The surface this binder covers is a face of β-strands, edged by loops, on a DUF2147 domain-containing protein from Acidithiobacillus. It presents histidines, cysteines, an alanine and an isoleucine, together with polar and charged side chains.

The target sequence is: MLKKTLFAIIALGTSGLAFAATPYAGKWEARFSGGDQGHCAIQIRVSGRLTGICHGRKESNTPFQVAGFVRGSTIHFGIAGTGAKFAGYLKGDHGKGTWRNTGDGGTWSVNKDAY

The binder is a nanobody (VHH) of 126 residues, which starts as: EVQLVESGGGLVQPGGSLRLSCAASGRTSDILLMAWYRQAPGKGRELVAGIYRLNSTFYADSVKGRFTISRDNAKNTLYLQMNSLRPEDTAVYYCVAWVDYFDSEYDDNDTIIDYWGQGTLVTVSS

Predicted complex (target, then binder):
Amino acid sequence: MLKKTLFAIIALGTSGLAFAATPYAGKWEARFSGGDQGHCAIQIRVSGRLTGICHGRKESNTPFQVAGFVRGSTIHFGIAGTGAKFAGYLKGDHGKGTWRNTGDGGTWSVNKDAY
Amino acid sequence: EVQLVESGGGLVQPGGSLRLSCAASGRTSDILLMAWYRQAPGKGRELVAGIYRLNSTFYADSVKGRFTISRDNAKNTLYLQMNSLRPEDTAVYYCVAWVDYFDSEYDDNDTIIDYWGQGTLVTVSS
């Protein structure tokens, strides 16, 4: 049921979602701090969809994948389900926000790559 | 696809140095992150060092100050300079690359794939 519904929504909704180009498309690098410290490399598509990979110092053995979106000047990304969530805003080639995980959290900042 | 080939391992006395290399080929322009992992006999794999495409780096606490990760983008080659080697550094060292296939369409955003080399053995022994 959900897969069939998603397929029908994708056929109609992807046209609606894909035409709102974000001025923040490109490659970005984030640093986060607080209960953990680390770094993310993220890519934002013109549609606003976001993918990336992060590493936290307390999670020393495995980088983790993140996904999310940019809408207007707001940015949200994180690990699917109950994992870490990052939220904030972008302005020009910079951004900042907060992140939360179960019982943990902090701040992050991000800068756009020259490329 | 990305292919990774490590080299530079060998036998070295404690306090010595080695430089590992990892030649990358294939779709290397999509690499977001490269790292060195190691696996000692009877243990799991552990992170040693990583480097992002804009040269931001991170290291395991056990190797900070002794190991330096770097990359030559023109040669698509990752390096690990290992100084002040100790017997506990004995392991098979693996090169790893995370590649973002950004133009693929997935329901759950599963576009990042990791690729591993075959490893190079480093033995630190008197």

All structures and binding outcomes here come from computation, not from experiment. Residues are numbered sequentially along each chain, without an antibody scheme. Each design alters the best binder so far, called the parent, and is compared with it.

At the start, the binder's CDR1 lies on target Q43, I53 and P63, while CDR2 reaches from target K27 and D113 across H39 and A41 to H55. CDR3 also covers target I53 and P63 and extends to R45, T51 and Q65. The framework meets the target loop around N61.

The first design makes the change L33E, and predicted binding weakens relative to the parent. In CDR1, L33 rests against target I53 and P63, both nonpolar. With glutamate there, the binder cannot be placed reliably, so its new contacts are unknown. A likely cost is taking a carboxylate out of water and offering it only hydrocarbon in return.

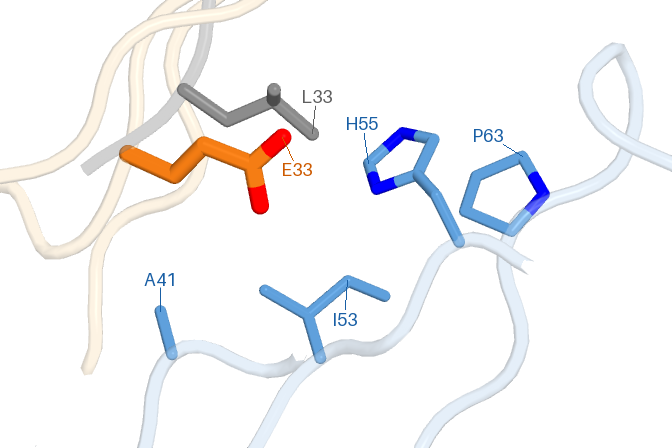
L33E beside target A41, I53, H55 and P63, with the old side chain in gray, the new one in orange and target residues in blue. Each close-up shows one of several predicted models, with close polar atoms joined by dashes; the discussion ignores those that don't recur across predictions.

The prediction for R53D against the target is a large loss. The parent's R53, in CDR2, forms a salt bridge with target D113 and lies along target K27 despite their like charges. The variant yields no trustworthy model of the complex. Aspartate might seem a good partner for the lysine, but it is much shorter than arginine and would probably turn the attraction to D113 into repulsion.

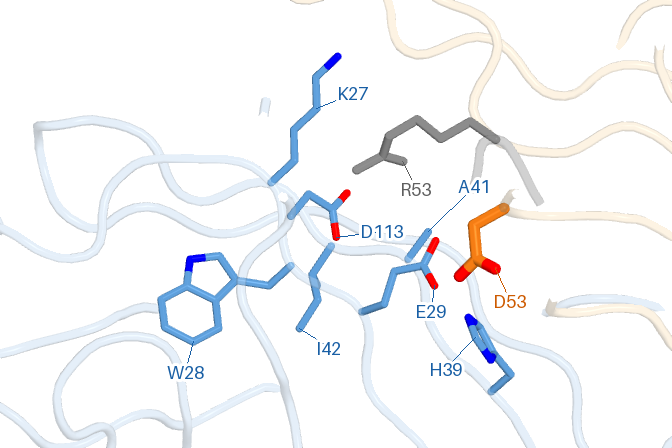
R53D, with the variant laid onto the parent's pose, among target K27, W28, E29, H39, A41, I42 and D113.

The modelled interaction between the target and the D110E variant is essentially unaffected. In CDR3, D110 only grazes target Q65, and the longer glutamate finds no lasting partner. A salt bridge from framework D61 to target R57 also disappears, which suggests that this pairing contributes little.

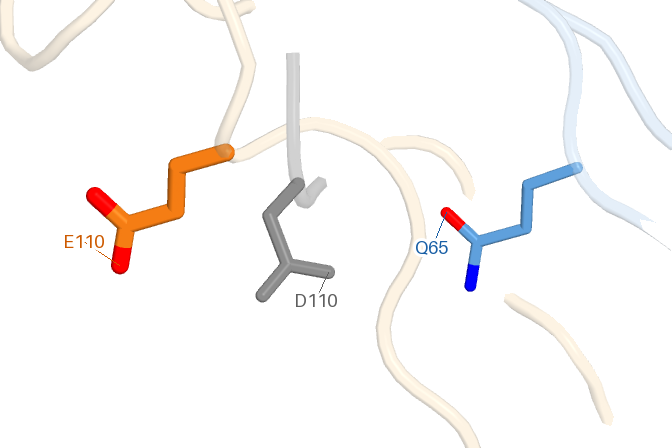
D110E in the binder, shown with target Q65.

Once L33F+F102I is in the sequence, affinity is expected to stay about the same. At binder position 33, phenylalanine gives up leucine's packing and merely brushes target I53. In CDR3, I102 keeps the contact that F102 makes with target R45 and adds Q43. Elsewhere, binder D107 gains a salt bridge to target R45, while CDR2 loses hydrogen bonds to target H39 and H55. Gains and losses may cancel, but the two changes cannot be judged separately.

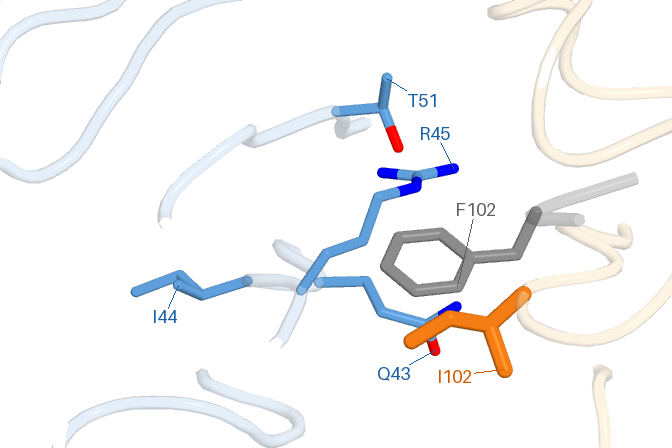
F102I with target Q43, I44, R45 and T51.

As for Y106N, the binder is predicted to bind about as well as before. Neither the aromatic ring nor the small amide makes a persistent contact from this CDR3 position, which probably explains the indifference. Nearby, binder D110 picks up a salt bridge with target R49, without evident benefit. The starting design remains the parent.

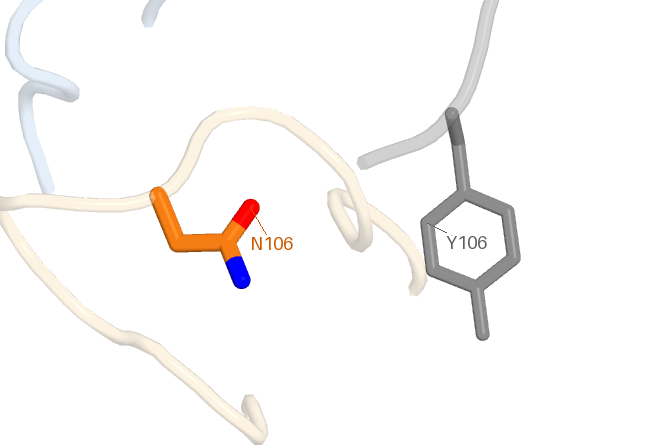
Y106N, with the parent laid onto the new pose and no target residue near enough to draw.

With the change F58L, computed binding improves relative to the parent. In CDR2, F58 lies against target H55, and leucine keeps that contact while also reaching target R57. The whole binder shifts: its Y37 gains a hydrogen bond to target H55, and its L32 moves from target I53 to K27. The smaller side chain may permit a different seating, so the gain need not be local. F58L is carried forward.

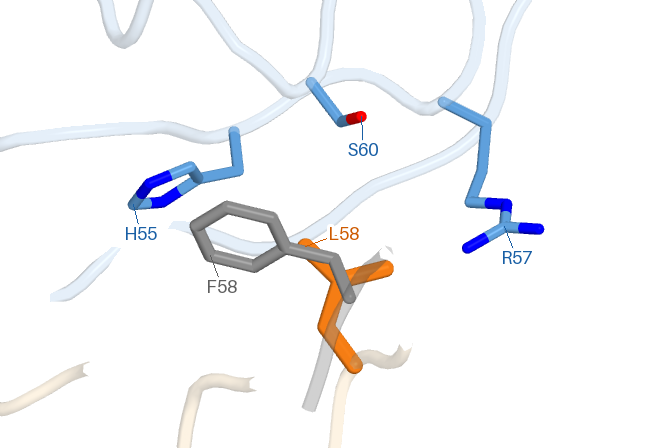
F58L next to target H55, R57 and S60.

The prediction for F102Y is no real difference. Both rings sit against target R45, and the added hydroxyl finds no partner on the target, so the two residues appear to do the same job. Binder Y37 regains a hydrogen bond to the backbone of target N61, but the parent stays as it is.

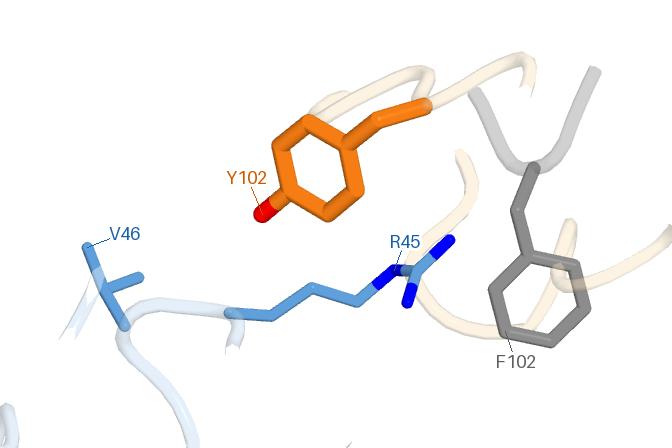
F102Y near target R45 and V46, with the parent superposed on the new pose.

The modelled interaction between the target and the L54F+L58F variant benefits greatly. In the parent's CDR2, L54 touches target E29, N111 and D113, and its backbone hydrogen-bonds to E29. F54 instead spreads over target E29, H39, C40 and A41, where a broad, flat ring plausibly covers the small strand residues well. The restored F58 keeps target H55 and lets go of R57. The pose shifts again, returning binder L32 to target I53 and binder L33 to target P63.

This design becomes the parent. Because L58F undoes the earlier change, it differs from the start by L54F alone, and its predicted advantage over the start belongs to that change. How L58 would fare alongside F54 is untested.

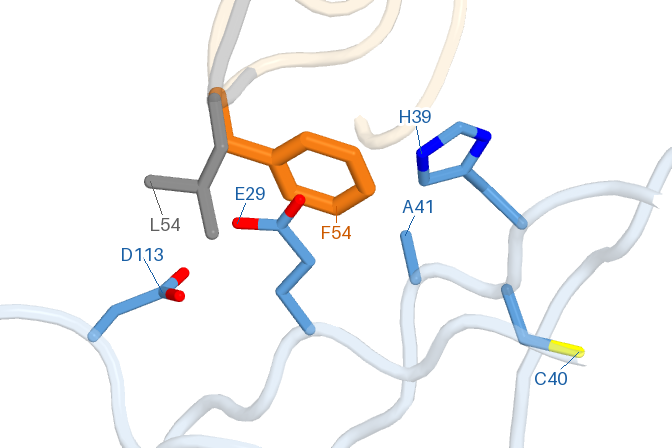
L54F with target E29, H39, C40, A41 and D113, the parent being laid onto the new pose.

Once D100E is in the sequence, predicted affinity is lower. In CDR3, D100 hydrogen-bonds to target Q43 and T51 and forms a salt bridge with R45. Glutamate does all of this too, so its own contacts do not explain the loss. The extra methylene may disturb the loop, since binder F102 comes away from target Q43 and I44, but that is uncertain.

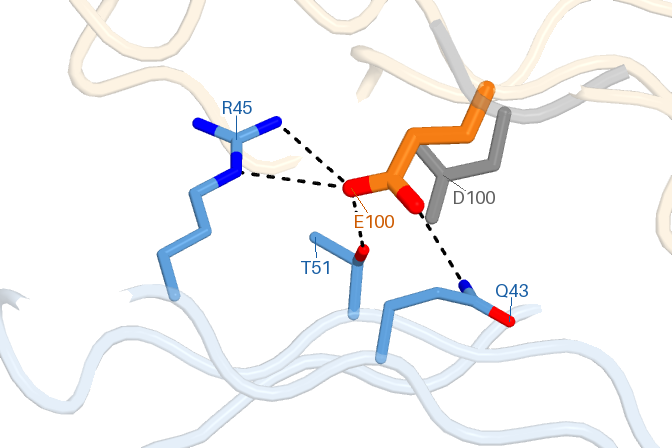
D100E among target Q43, R45 and T51.

As for R53I, the binder ends up binding worse in the prediction. In this parent, R53 lies along target K27, pairs with D113 and hydrogen-bonds to the target backbone at W28 and I42. Isoleucine only skims target K27 and Y115, and binder F54 loses touch with target H39. Both an acidic and a nonpolar replacement fall short, suggesting that this site rewards arginine's combination of reach, positive charge and hydrogen-bond donors.

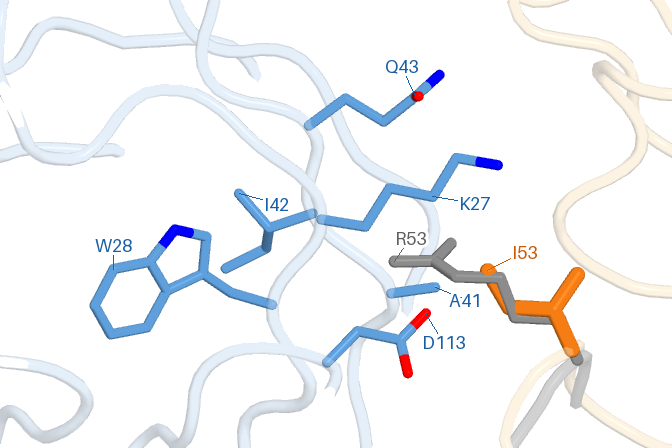
R53I surrounded by target K27, W28, A41, I42, Q43 and D113.

With the change W98S, computed binding weakens sharply relative to the parent. W98 in CDR3 covers target I53 and P63, the same nonpolar patch that binder L33 uses. Serine scarcely reaches I53, and the hydrogen bond from binder Y37 to target N61 is lost. Replacing a large indole with a small polar group probably leaves much of the patch uncovered.

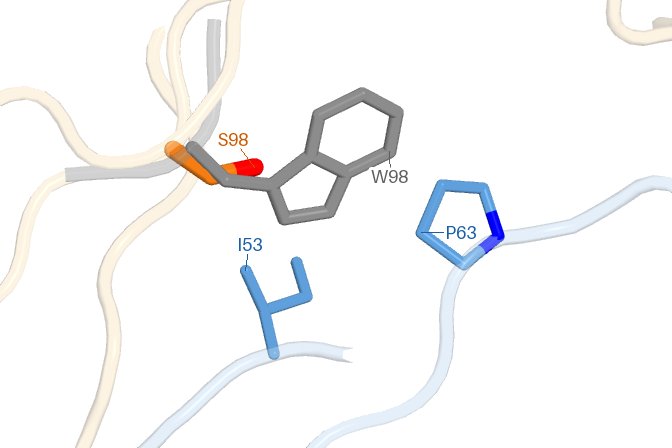
W98S facing target I53 and P63.

The prediction for F58N+D107N is a large loss. Binder N58 makes only glancing contact with target H39 and H55, where phenylalanine sits against H55. In CDR3, N107 loses the faint contact that D107 has with target R45. The binder shifts, and its Y37 and L47 give up contacts with target N61. Losing nonpolar packing at position 58 is the likelier cause, and fits leucine's acceptance there, although neither change is tested alone.

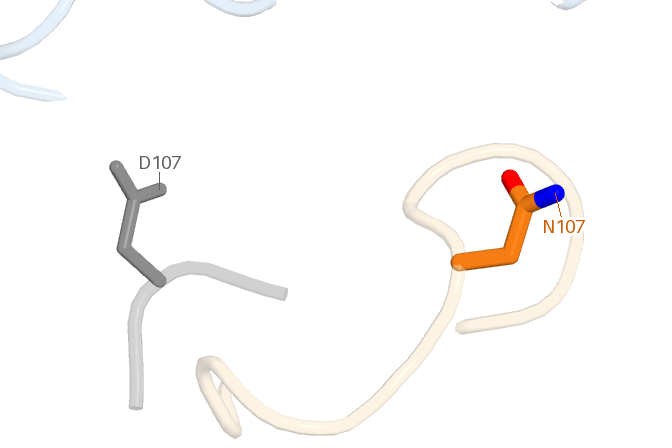
D107N, with the parent laid onto the new pose and no target residue within drawing distance.

The modelled interaction between the target and the F54Y+D100W variant is largely unaffected. Binder Y54 stays on target E29, C40 and A41, leaves H39 and adds a hydrogen bond to the C40 backbone. W100 trades aspartate's hydrogen bonds and salt bridge for packing against target K27, Q43 and R45. An acid at position 100 thus seems dispensable in this pairing, though one change could mask the other. Binder F102 again leaves target Q43 and I44, which weakens that explanation for D100E.

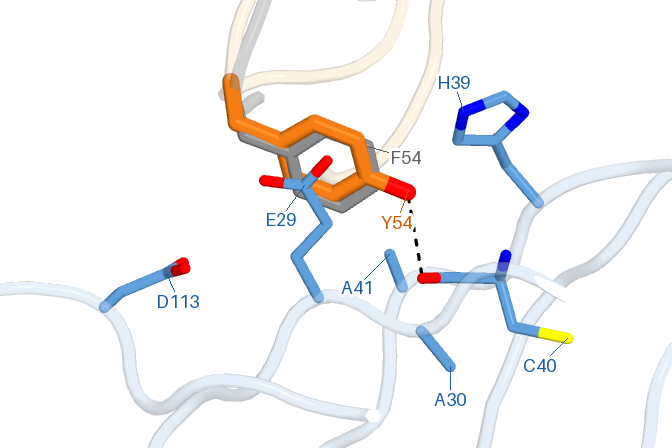
F54Y beside target E29, A30, H39, C40, A41 and D113.

Once E105R is in the sequence, expected affinity is about unchanged. Neither side chain engages the target consistently from this CDR3 position, so even a charge reversal is presumably accommodated by solvent. The backbone hydrogen bond from binder I112 to target Q65 drops out with no clear penalty.

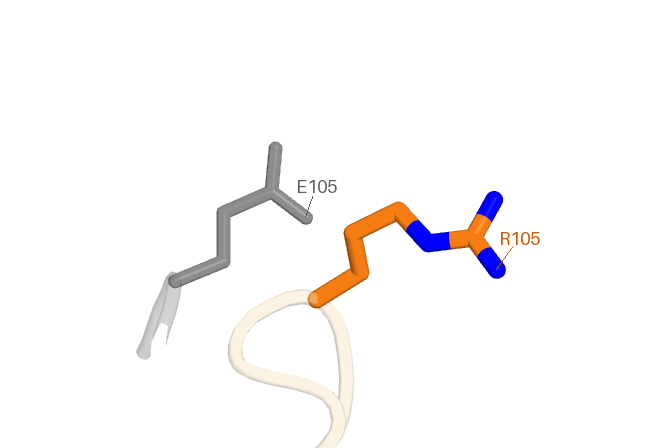
E105R, with the parent superposed on the new pose and no target residue close enough to show.

As for Y52F, the binder is predicted to bind better. In CDR2, Y52 lies on target H39, C40 and A41 and hydrogen-bonds to the backbone of H39 and H55. Phenylalanine forfeits those bonds but keeps the packing and extends it to target C54 and H55. A buried hydroxyl must repay the cost of leaving water, and here the ring may simply settle more closely without it. Y52F joins L54F in the parent.

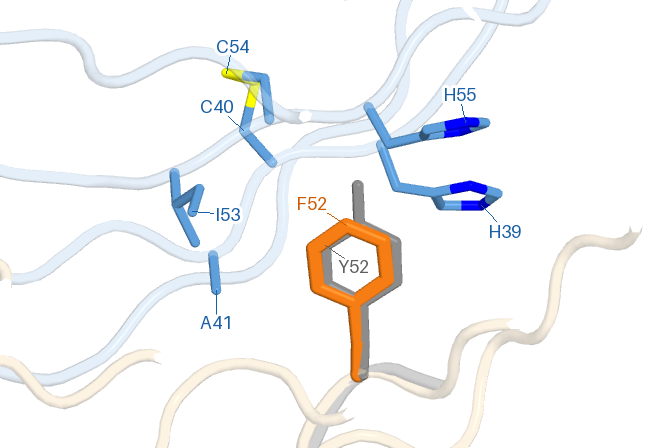
Y52F against target H39, C40, A41, I53, C54 and H55.

With D108Y+D110A, computed binding stays about level with the parent. Position 108 in CDR3 holds no stable contact as either aspartate or tyrosine, and position 110 exchanges a light touch on target Q65 for one on T51. Both acids appear peripheral, and the changes are not kept.

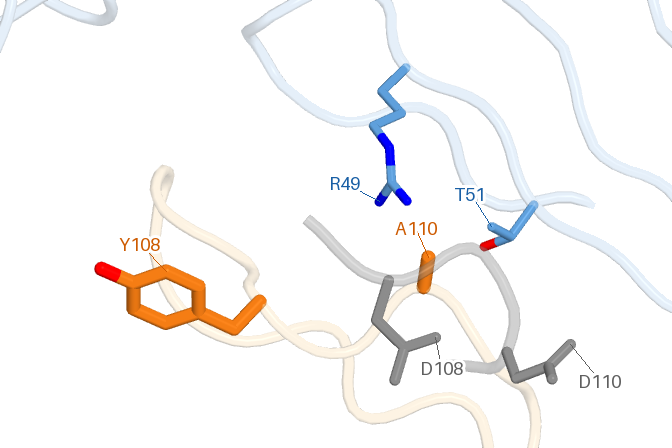
D108Y+D110A with target R49 and T51, the parent being laid onto the new pose.

The prediction for F52V against the target is a large loss. The parent's F52 spans target H39, C40, A41, C54 and H55, whereas the valine variant has no dependable placement from which to read contacts. Valine is nonpolar too, but probably too short to bridge these strands. Taken with the tyrosine result, this points to a need for ring-sized bulk as well as hydrophobicity.

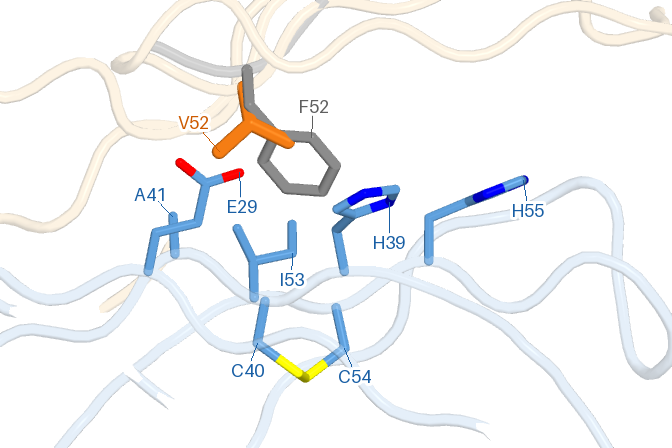
F52V with target E29, H39, C40, A41, I53, C54 and H55.

The best design overall is Y52F+L54F. It is predicted to bind far better than the start, and its interface is modelled with confidence.

Its sequence is: EVQLVESGGGLVQPGGSLRLSCAASGRTSDILLMAWYRQAPGKGRELVAGIFRFNSTFYADSVKGRFTISRDNAKNTLYLQMNSLRPEDTAVYYCVAWVDYFDSEYDDNDTIIDYWGQGTLVTVSS

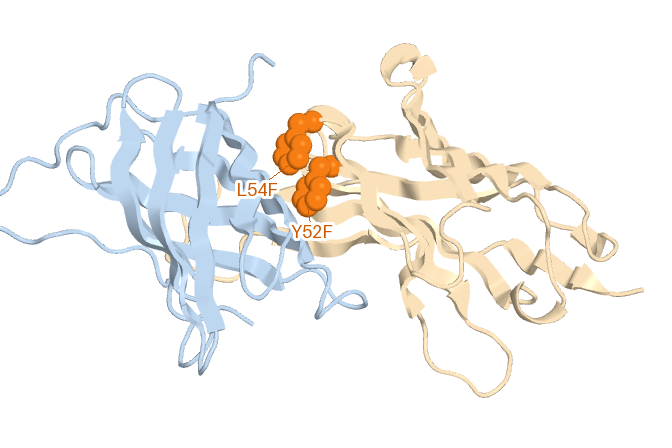
The whole final complex, with the target in pale blue, the binder in pale orange and the side chains of Y52F+L54F as orange spheres.

On this target, the predictions favor aromatic cover for the strands around H39, C40 and A41, supplied by phenylalanines at binder positions 52 and 54. Between them, they favor arginine at 53, reaching target D113 and the nearby backbone. The target's I53 and P63 patch is best served by a large ring at binder position 98 and a nonpolar residue at 33. Binder position 58 appears to want a hydrophobic side chain against target H55, with leucine preferred in the starting background and phenylalanine present in the best design. At binder position 100, aspartate suits target Q43, R45 and T51 better than glutamate does.

Binder position 102 accepts tyrosine, and the changes tried at 105, 106, 108 and 110 make little predicted difference. The predictions argue against an acid at 33, an acidic or short nonpolar residue at 53, a small side chain at 52 or 98 and, less certainly, a polar one at 58.